The binder covers a largely hydrophobic surface of bacterial uracil-DNA glycosylase, where a beta strand runs between helices. Its second strand pairs with that target strand, and its two helices pack alongside.

Target sequence: MTTPLTWHDVLADEKQQPYFLNTLKTVAEERQSGITIYPPQKDVFNAFRFTELGDVKVVILGQDPYHGPGQAHGLAFSVRPGVAIPPSLLNMYKELEATIPGFTRPTHGYLESWARQGVLLLNTVLTVRAGQAHSHAQSGLGDLYR

Starting minibinder, 70 residues: MIDARELLAAIREAAETGYSMTRMELEASDGSVVVIVTLGDDRPPPGVSREEHERRRQAFLEALREVLQQ

The predicted pose of the binder on its target:
């Protein structure tokens, strides 16, 4: 009888709002004009894909994605295997190592396993221009999650 | 389980404050608790003592510890 609500269910109306569509259009136009935008379009909504609404146990909010090449892949703080662990995540690992018995600091920064365990790794601003921190701050979560 | 509108409102509120270690707890209908944390610089928000800020940081680490599996 009852089905669990999904991100699709709760965000459907919001994704039809003019401000959201205009944000997507602006980002798409920037990409088409040759501006490099991180993360790649296919990864922009990965946080919602890896952690469904009903599975969320902890939410970790970052501001905007990493702005370096090859870093951002749609999960806040996370980088794919083989990419150097950014300072922000390294600091988090050090805190966990100091406070959690048995925690072994990973040699990579890929946080898919956290997301699959119920950690929603969400940036409040979903995109960023390469090399330009906070360049899309006007399109942040405050507008998307009203 | 968790009320989606409450979760989204809490995420929006945390994002709009811009302060580090914003901690909110939402109780789902099955009694479980969702912890929401904003990570930023390590300065306490206005009106929050360094001691209280440290307590919030420890509460976040404990919540994360309870979720993660080694």
């Amino acid at each position: 009888m009852t089905t669990p609500l999904t991100w699709h269910d709760v965000l459907a109306d919001e994704k039809q709002q003019p401000y959201f569509l205009n944000t997507l259009k602006t980002v798409a136009e920037e990409r088409q004009s040759g501006i490099t935008i991180y993360p790649p379009q296919k990864d922009v909504f990965n946080a919602f894909r890896f952690t469904e609404l009903g599975d969320v146990k902890v939410v970790i909010l970052g501001q905007d994605p990493y702005h370096g090449p090859g870093q951002a892949h749609g999960l806040a703080f996370s980088v794919r295997p083989g990419v150097a662990i950014p300072p922000s995540l390294l600091n988090m690992y050090k805190e966990l190592e100091a406070t959690i018995p048995g925690f072994t600091r990973p040699t990579h920064g890929y946080l898919e396993s956290w997301a699959r365990q119920g950690v929603l790794l969400l940036n409040t601003v979903l995109t960023v221009r390469a090399g330009q921190a906070h360049s899309h701050a006007q399109s942040g979560l405050g507008d998307l999650y009203r | 389980m968790i009320d989606a509108r409450e979760l989204l409102a809490a995420i929006r509120e945390a994002a709009e404050t811009g302060y580090s270690m914003t901690r909110m707890e939402l109780e789902a209908s099955d009694g479980s608790v969702v912890v929401i944390v904003t990570l930023g610089d390590d300065r306490p928000p206005p009106g929050v003592s360094r001691e209280e800020h440290e307590r919030r940081r420890q509460a976040f680490l404990e919540a994360l510890r309870e979720v993660l599996q080694q």

All structures and binding effects here are model predictions, and experiments might show something different. Each variant is compared with the template, the best design so far.

## Variant 1: The second helix

What happens on changing binder leucine 61 to alanine, valine 67 to methionine and leucine 68 to proline?

Result: Predicted binding is reduced. The original residues touch target Thr99, Lys57, Gln117 and Trp114. The variant cannot be placed reliably, so lost leucine packing is only a plausible cause.

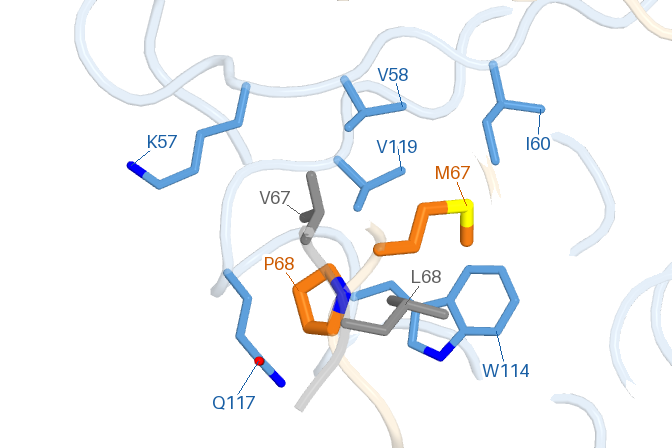
Valine 67 to methionine and leucine 68 to proline near target Lys57 and Trp114, with old side chains gray, new ones orange and target residues blue. Each close-up shows one of several predicted models, with close polar atoms joined by dashes; some don't hold up in repeat predictions, and the text doesn't count them.

## Variant 2: Both helices

How about leucine 8 to tryptophan, arginine 57 to lysine and arginine 65 to alanine?

Result: The combination is predicted to be advantageous and becomes the template. Leu8 touched target Val10 and Tyr145; the larger tryptophan lies against Trp7, Val10, Leu11 and Phe48 and hydrogen-bonds to Glu14. It probably contributes most, since the other mutations simply preserve contacts with target Glu95 and Ile100.

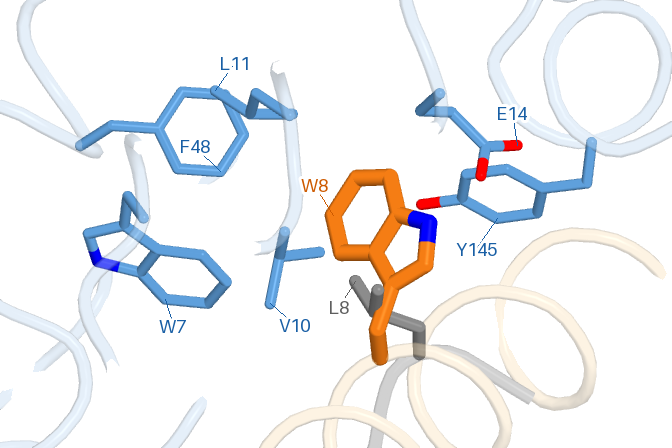
Leucine 8 to tryptophan among target Trp7, Val10, Glu14 and Phe48.

## Variant 3: Terminus and strand end

What follows from methionine 1 to glutamine, valine 37 to histidine and leucine 39 to valine?

Result: Predicted binding is improved, and all three carry forward. Position 1 stays peripheral, and backbone hydrogen bonds to target Val59 and Leu61 persist. Val39 keeps target Phe77 but loses Ile60, so the contacts do not explain the gain.

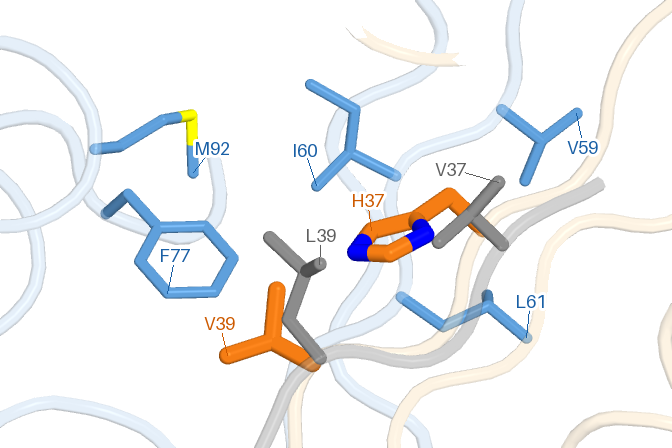
Leucine 39 to valine and valine 37 to histidine beside target Val59, Leu61 and Phe77.

## Variant 4: Helix charges

What about alanine 4 to lysine, lysine 57 to leucine and leucine 61 to tyrosine?

Result: This set is predicted to be damaging. Lys4 adds a hydrogen bond to the backbone of target Val56, and Tyr61 keeps leucine's partners. Uncharged Leu57, however, gives up the salt bridge to target Glu95, a likely cost.

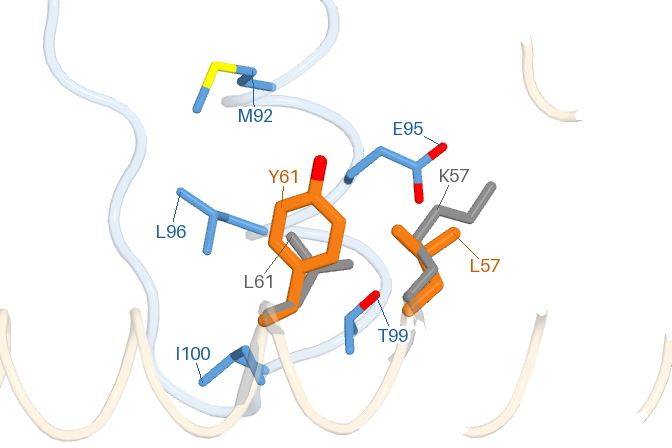
Leucine 61 to tyrosine and lysine 57 to leucine near target Glu95, Leu96 and Thr99.

## Variant 5: First helix and strand

How does the binder respond to alanine 14 to valine, valine 33 to lysine and histidine 37 to valine?

Result: Predicted binding is improved, making this the template. Ala14 only grazed target Leu61, whereas valine packs against it, plausibly burying more hydrophobic surface. Lys33 remains marginal, Val37 keeps the strand pairing, and binder Val39 now reaches target Ile60.

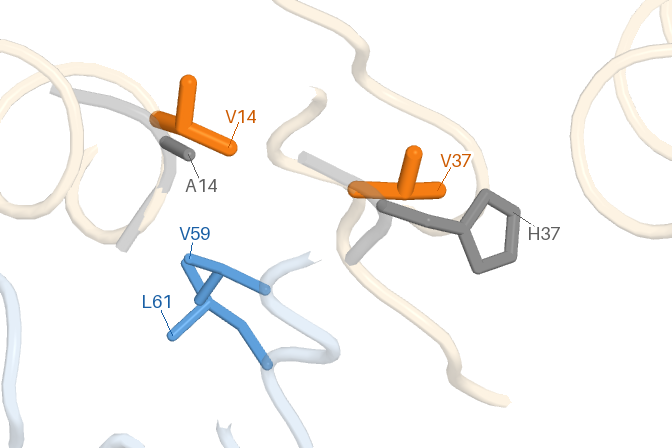
Histidine 37 to valine and alanine 14 to valine beside target Val59 and Leu61.

## Variant 6: Helix, strand and tail

What comes of arginine 12 to leucine, valine 37 to tyrosine and glutamine 70 to leucine?

Result: Predicted binding is greatly reduced. Position 12 trades a salt bridge with target Glu14 and packing against Tyr145 for contact with Leu141, apparently a poor exchange. Tyr37 retains the backbone bonds, and Leu70 newly touches target Phe103.

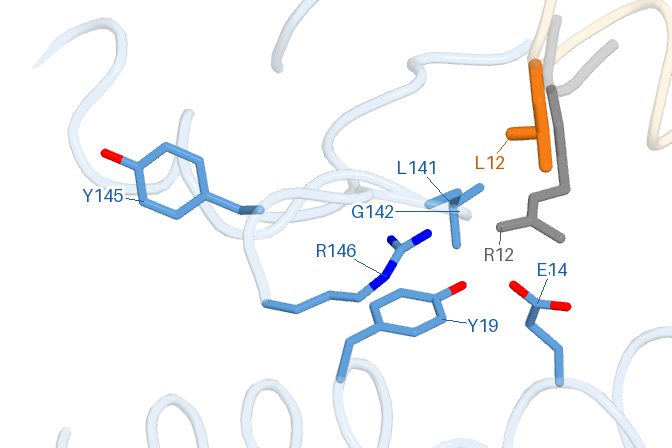
Arginine 12 to leucine near target Glu14, Leu141 and Tyr145.

## Variant 7: Longer strand side chains

What if the mutations are valine 34 to isoleucine, valine 35 to leucine and valine 39 to leucine?

Result: Together they are predicted to be very damaging. Ile34 loosens from target Val56, although backbone pairing survives and Leu39 adds target Met92. Compact valine, which favors extended backbones, may fit this stretch better.

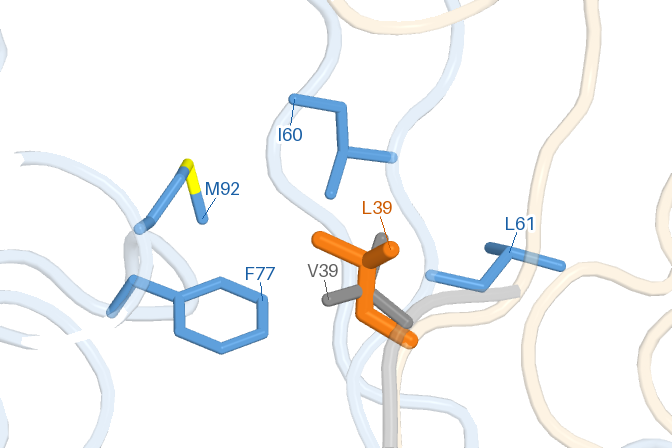
Valine 39 to leucine against target Ile60, Phe77 and Met92.

## Variant 8: Consecutive positions

How do valine 37 to histidine, threonine 38 to serine and valine 39 to leucine fare at the strand's end?

Result: Predicted binding is sharply reduced. Serine lacks threonine's methyl group and loses most contact with target Leu61, which may matter. The backbone bonds hold, and Leu39 again reaches target Met92.

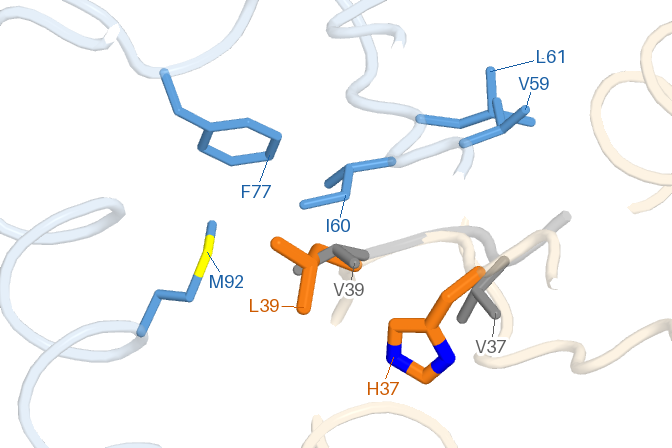
Valine 39 to leucine and valine 37 to histidine near target Val59, Phe77 and Met92.

## Variant 9: Helix charge and strand end

What if glutamate 16 to asparagine accompanies threonine 38 to serine and valine 39 to leucine?

Result: The trio is predicted to be damaging. Asn16 replaces a salt bridge to target Arg146 with hydrogen bonds to the backbone of Asp143 and Leu144. Ser38 and Leu39 behave as before, casting suspicion on that pair without separating them.

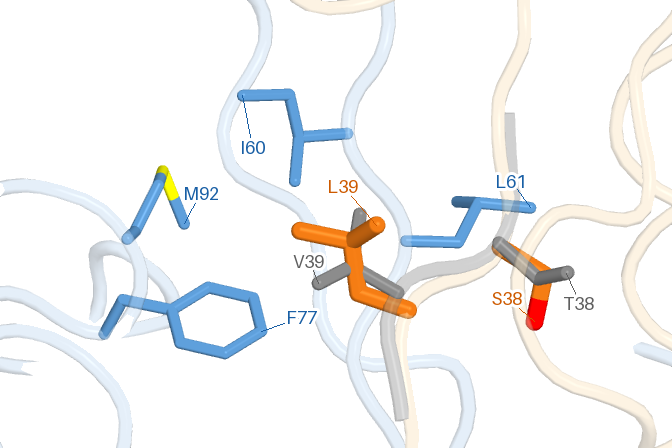
Valine 39 to leucine and threonine 38 to serine beside target Leu61, Phe77 and Met92.

## Variant 10: Strand and second helix

What is the effect of valine 37 to tyrosine, lysine 57 to arginine and valine 67 to alanine?

Result: Predicted binding is much reduced. Arg57 keeps the bridge to target Glu95, while Ala67 scarcely reaches target Lys57 and Gln117. Tyr37 preserves strand pairing, but appears in a second large loss, so its bulk is suspect.

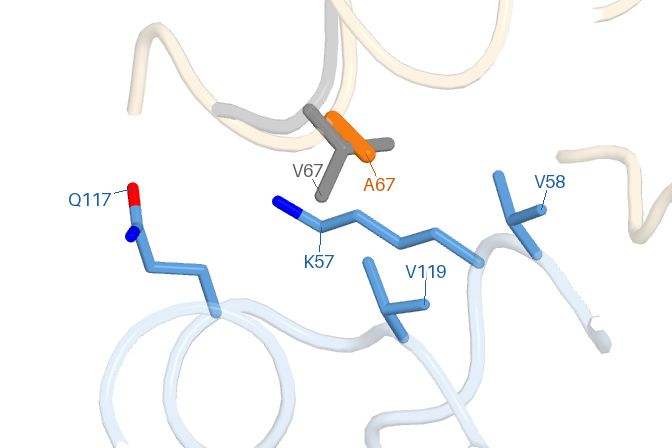
Valine 67 to alanine near target Lys57 and Gln117.

## Variant 11: Reshaping hydrophobic contacts

What do valine 34 to phenylalanine, isoleucine 36 to threonine and alanine 63 to leucine do?

Result: They are predicted to be strongly damaging. On the strand, Phe34 shifts from target Val56 to Lys57, and the smaller, polar Thr36 keeps target Val59 but loses Leu61. New packing between helical Leu63 and target Val58 apparently cannot compensate.

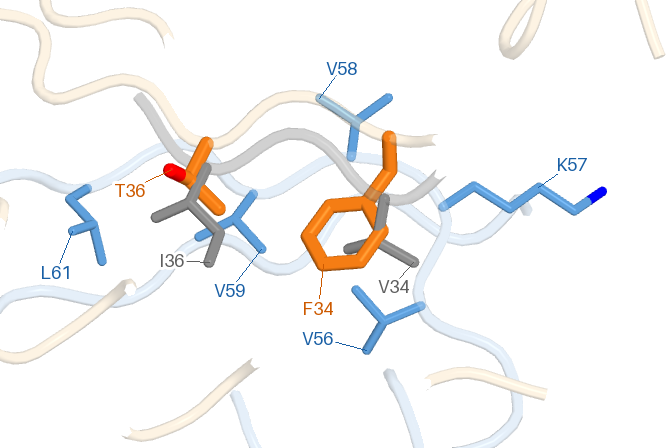
Valine 34 to phenylalanine and isoleucine 36 to threonine along target Val56, Lys57, Val59 and Leu61.

## Variant 12: Acidic loops

How about tyrosine 19 to aspartate, proline 45 to aspartate and glutamine 69 to glutamate?

Result: Predicted binding is greatly reduced. Contacts offer little explanation, since of these loop residues only Gln69 even brushed the target, at Gln117. Added negative charge or altered loop shape might be responsible.

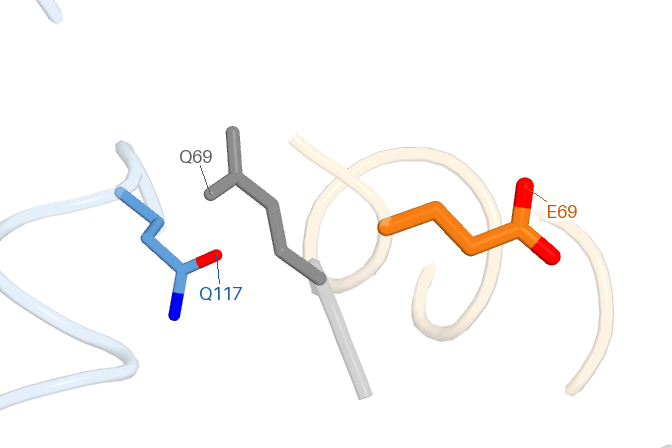
Glutamine 69 to glutamate near target Gln117.

## Variant 13: Smaller residues

What follows from arginine 12 to valine, valine 35 to alanine and leucine 61 to proline?

Result: This variant is predicted to be severely damaging. Val12 loses target Glu14 and Tyr145, while Ala35 stays paired. Pro61 retains only target Thr99 and may distort the second helix, whose salt bridge to target Glu95 also disappears.

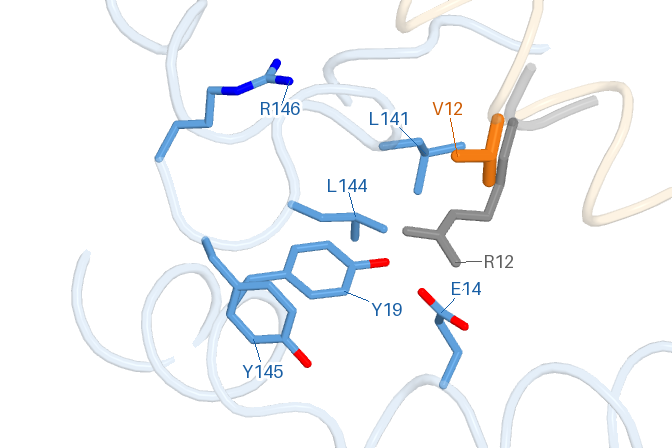
Arginine 12 to valine near target Glu14, Leu144 and Tyr145.

## Variant 14: The interface rim

What happens with lysine 33 to threonine, valine 67 to alanine and glutamine 69 to glutamate?

Result: The mutations are predicted to be tolerated, with little change, and the template stays. Positions 33 and 69 hardly engage the target, and Ala67 still contacts target Lys57. This suggests that the other mutations drove the losses in variants 10 and 12.

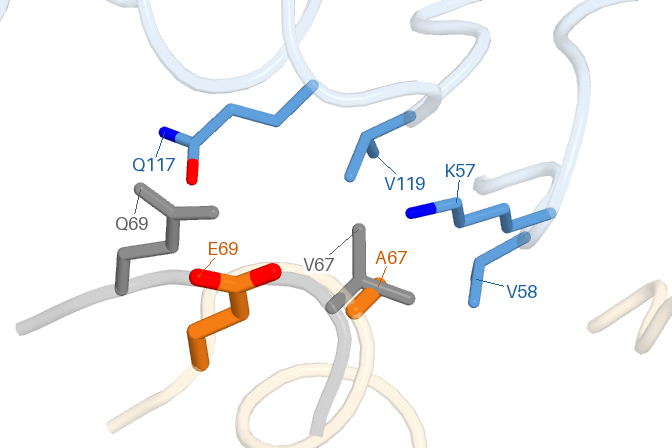
Valine 67 to alanine and glutamine 69 to glutamate beside target Lys57 and Gln117.

## Variant 15: Side-chain shape

How do isoleucine 36 to methionine, glutamine 58 to tyrosine and leucine 68 to isoleucine fare?

Result: Predicted binding is steeply reduced. Met36 and Ile68 keep their partners, and Tyr58 on the second helix settles against target Thr99, so local contacts leave the drop unexplained. Elsewhere, binder Arg12 loses its bridge to target Glu14.

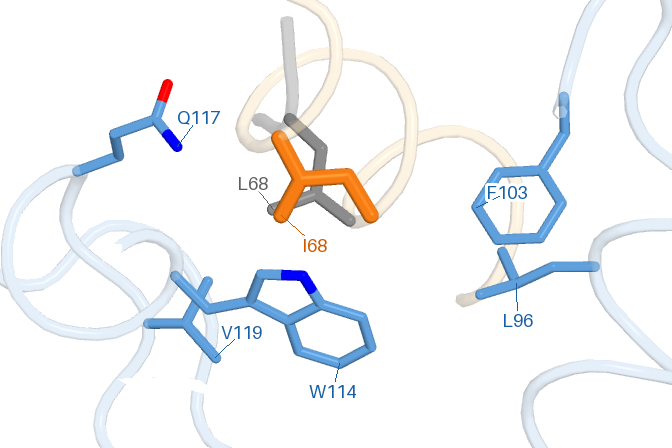
Leucine 68 to isoleucine beside target Trp114.

## Variant 16: Helices and tail

What comes of glutamate 16 to aspartate, leucine 64 to glycine and glutamine 69 to isoleucine?

Result: The set is predicted to be highly damaging. Leu64 nestled among target Ile60, Leu96, Trp114 and Val119, and Glu16 paired with target Arg146. Glycine removes a side chain and tends to destabilize helices, a plausible cause, though no dependable bound structure emerges.

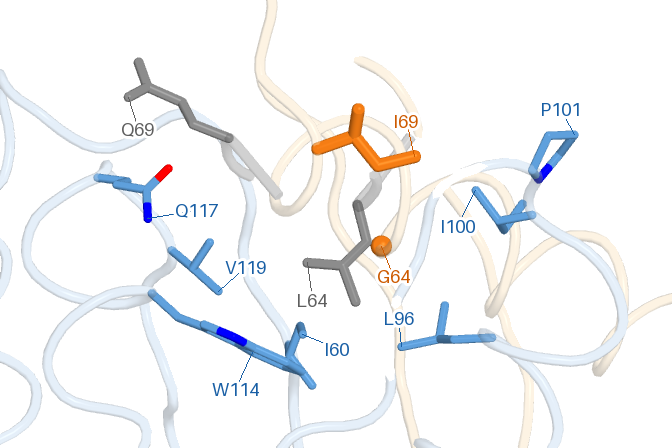
Leucine 64 to glycine and glutamine 69 to isoleucine near target Ile60, Leu96, Trp114 and Val119.

## What the target wants

Variant 5 is the best overall, with predicted binding much improved over the start. It carries Gln1, Trp8, Val14, Lys33, Val39, Lys57 and Ala65.

Final sequence: QIDARELWAAIREVAETGYSMTRMELEASDGSKVVIVTVGDDRPPPGVSREEHERRKQAFLEALAEVLQQ

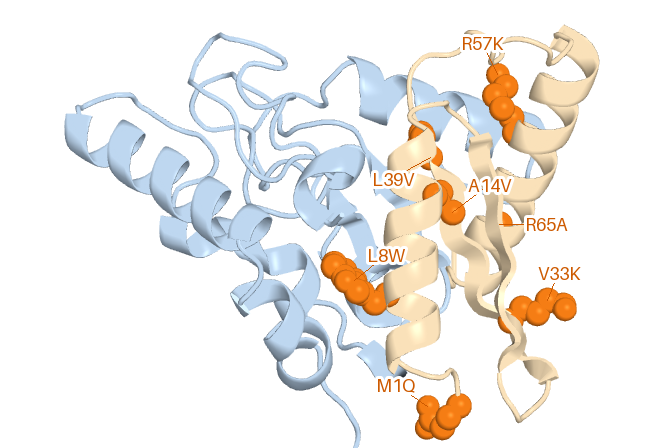
The final complex, with the target pale blue, the binder pale orange and side chains that differ from the start as orange spheres.

Because mutations came in groups, preferences at single positions are inferences. The predictions favor a binder strand paired with target Lys57, Val59 and Leu61, bearing beta-branched side chains: valines at 34, 35, 37 and 39, plus Ile36 and Thr38.

On the first helix, they favor a large aromatic at 8 against target Trp7 and Phe48, and a modest hydrophobe at 14 against target Leu61. On the second, leucines at 61 and 64, followed by Leu68, cover the patch around target Leu96 and Trp114. Binder Arg12, Glu16 and Lys57 complement the charges of target Glu14, Arg146 and Glu95, respectively.

Positions 33, 67 and 69 appear more forgiving. The predictions argue against bulkier strand residues, broken salt bridges, paired aspartates at 19 and 45, and proline or glycine in the second helix.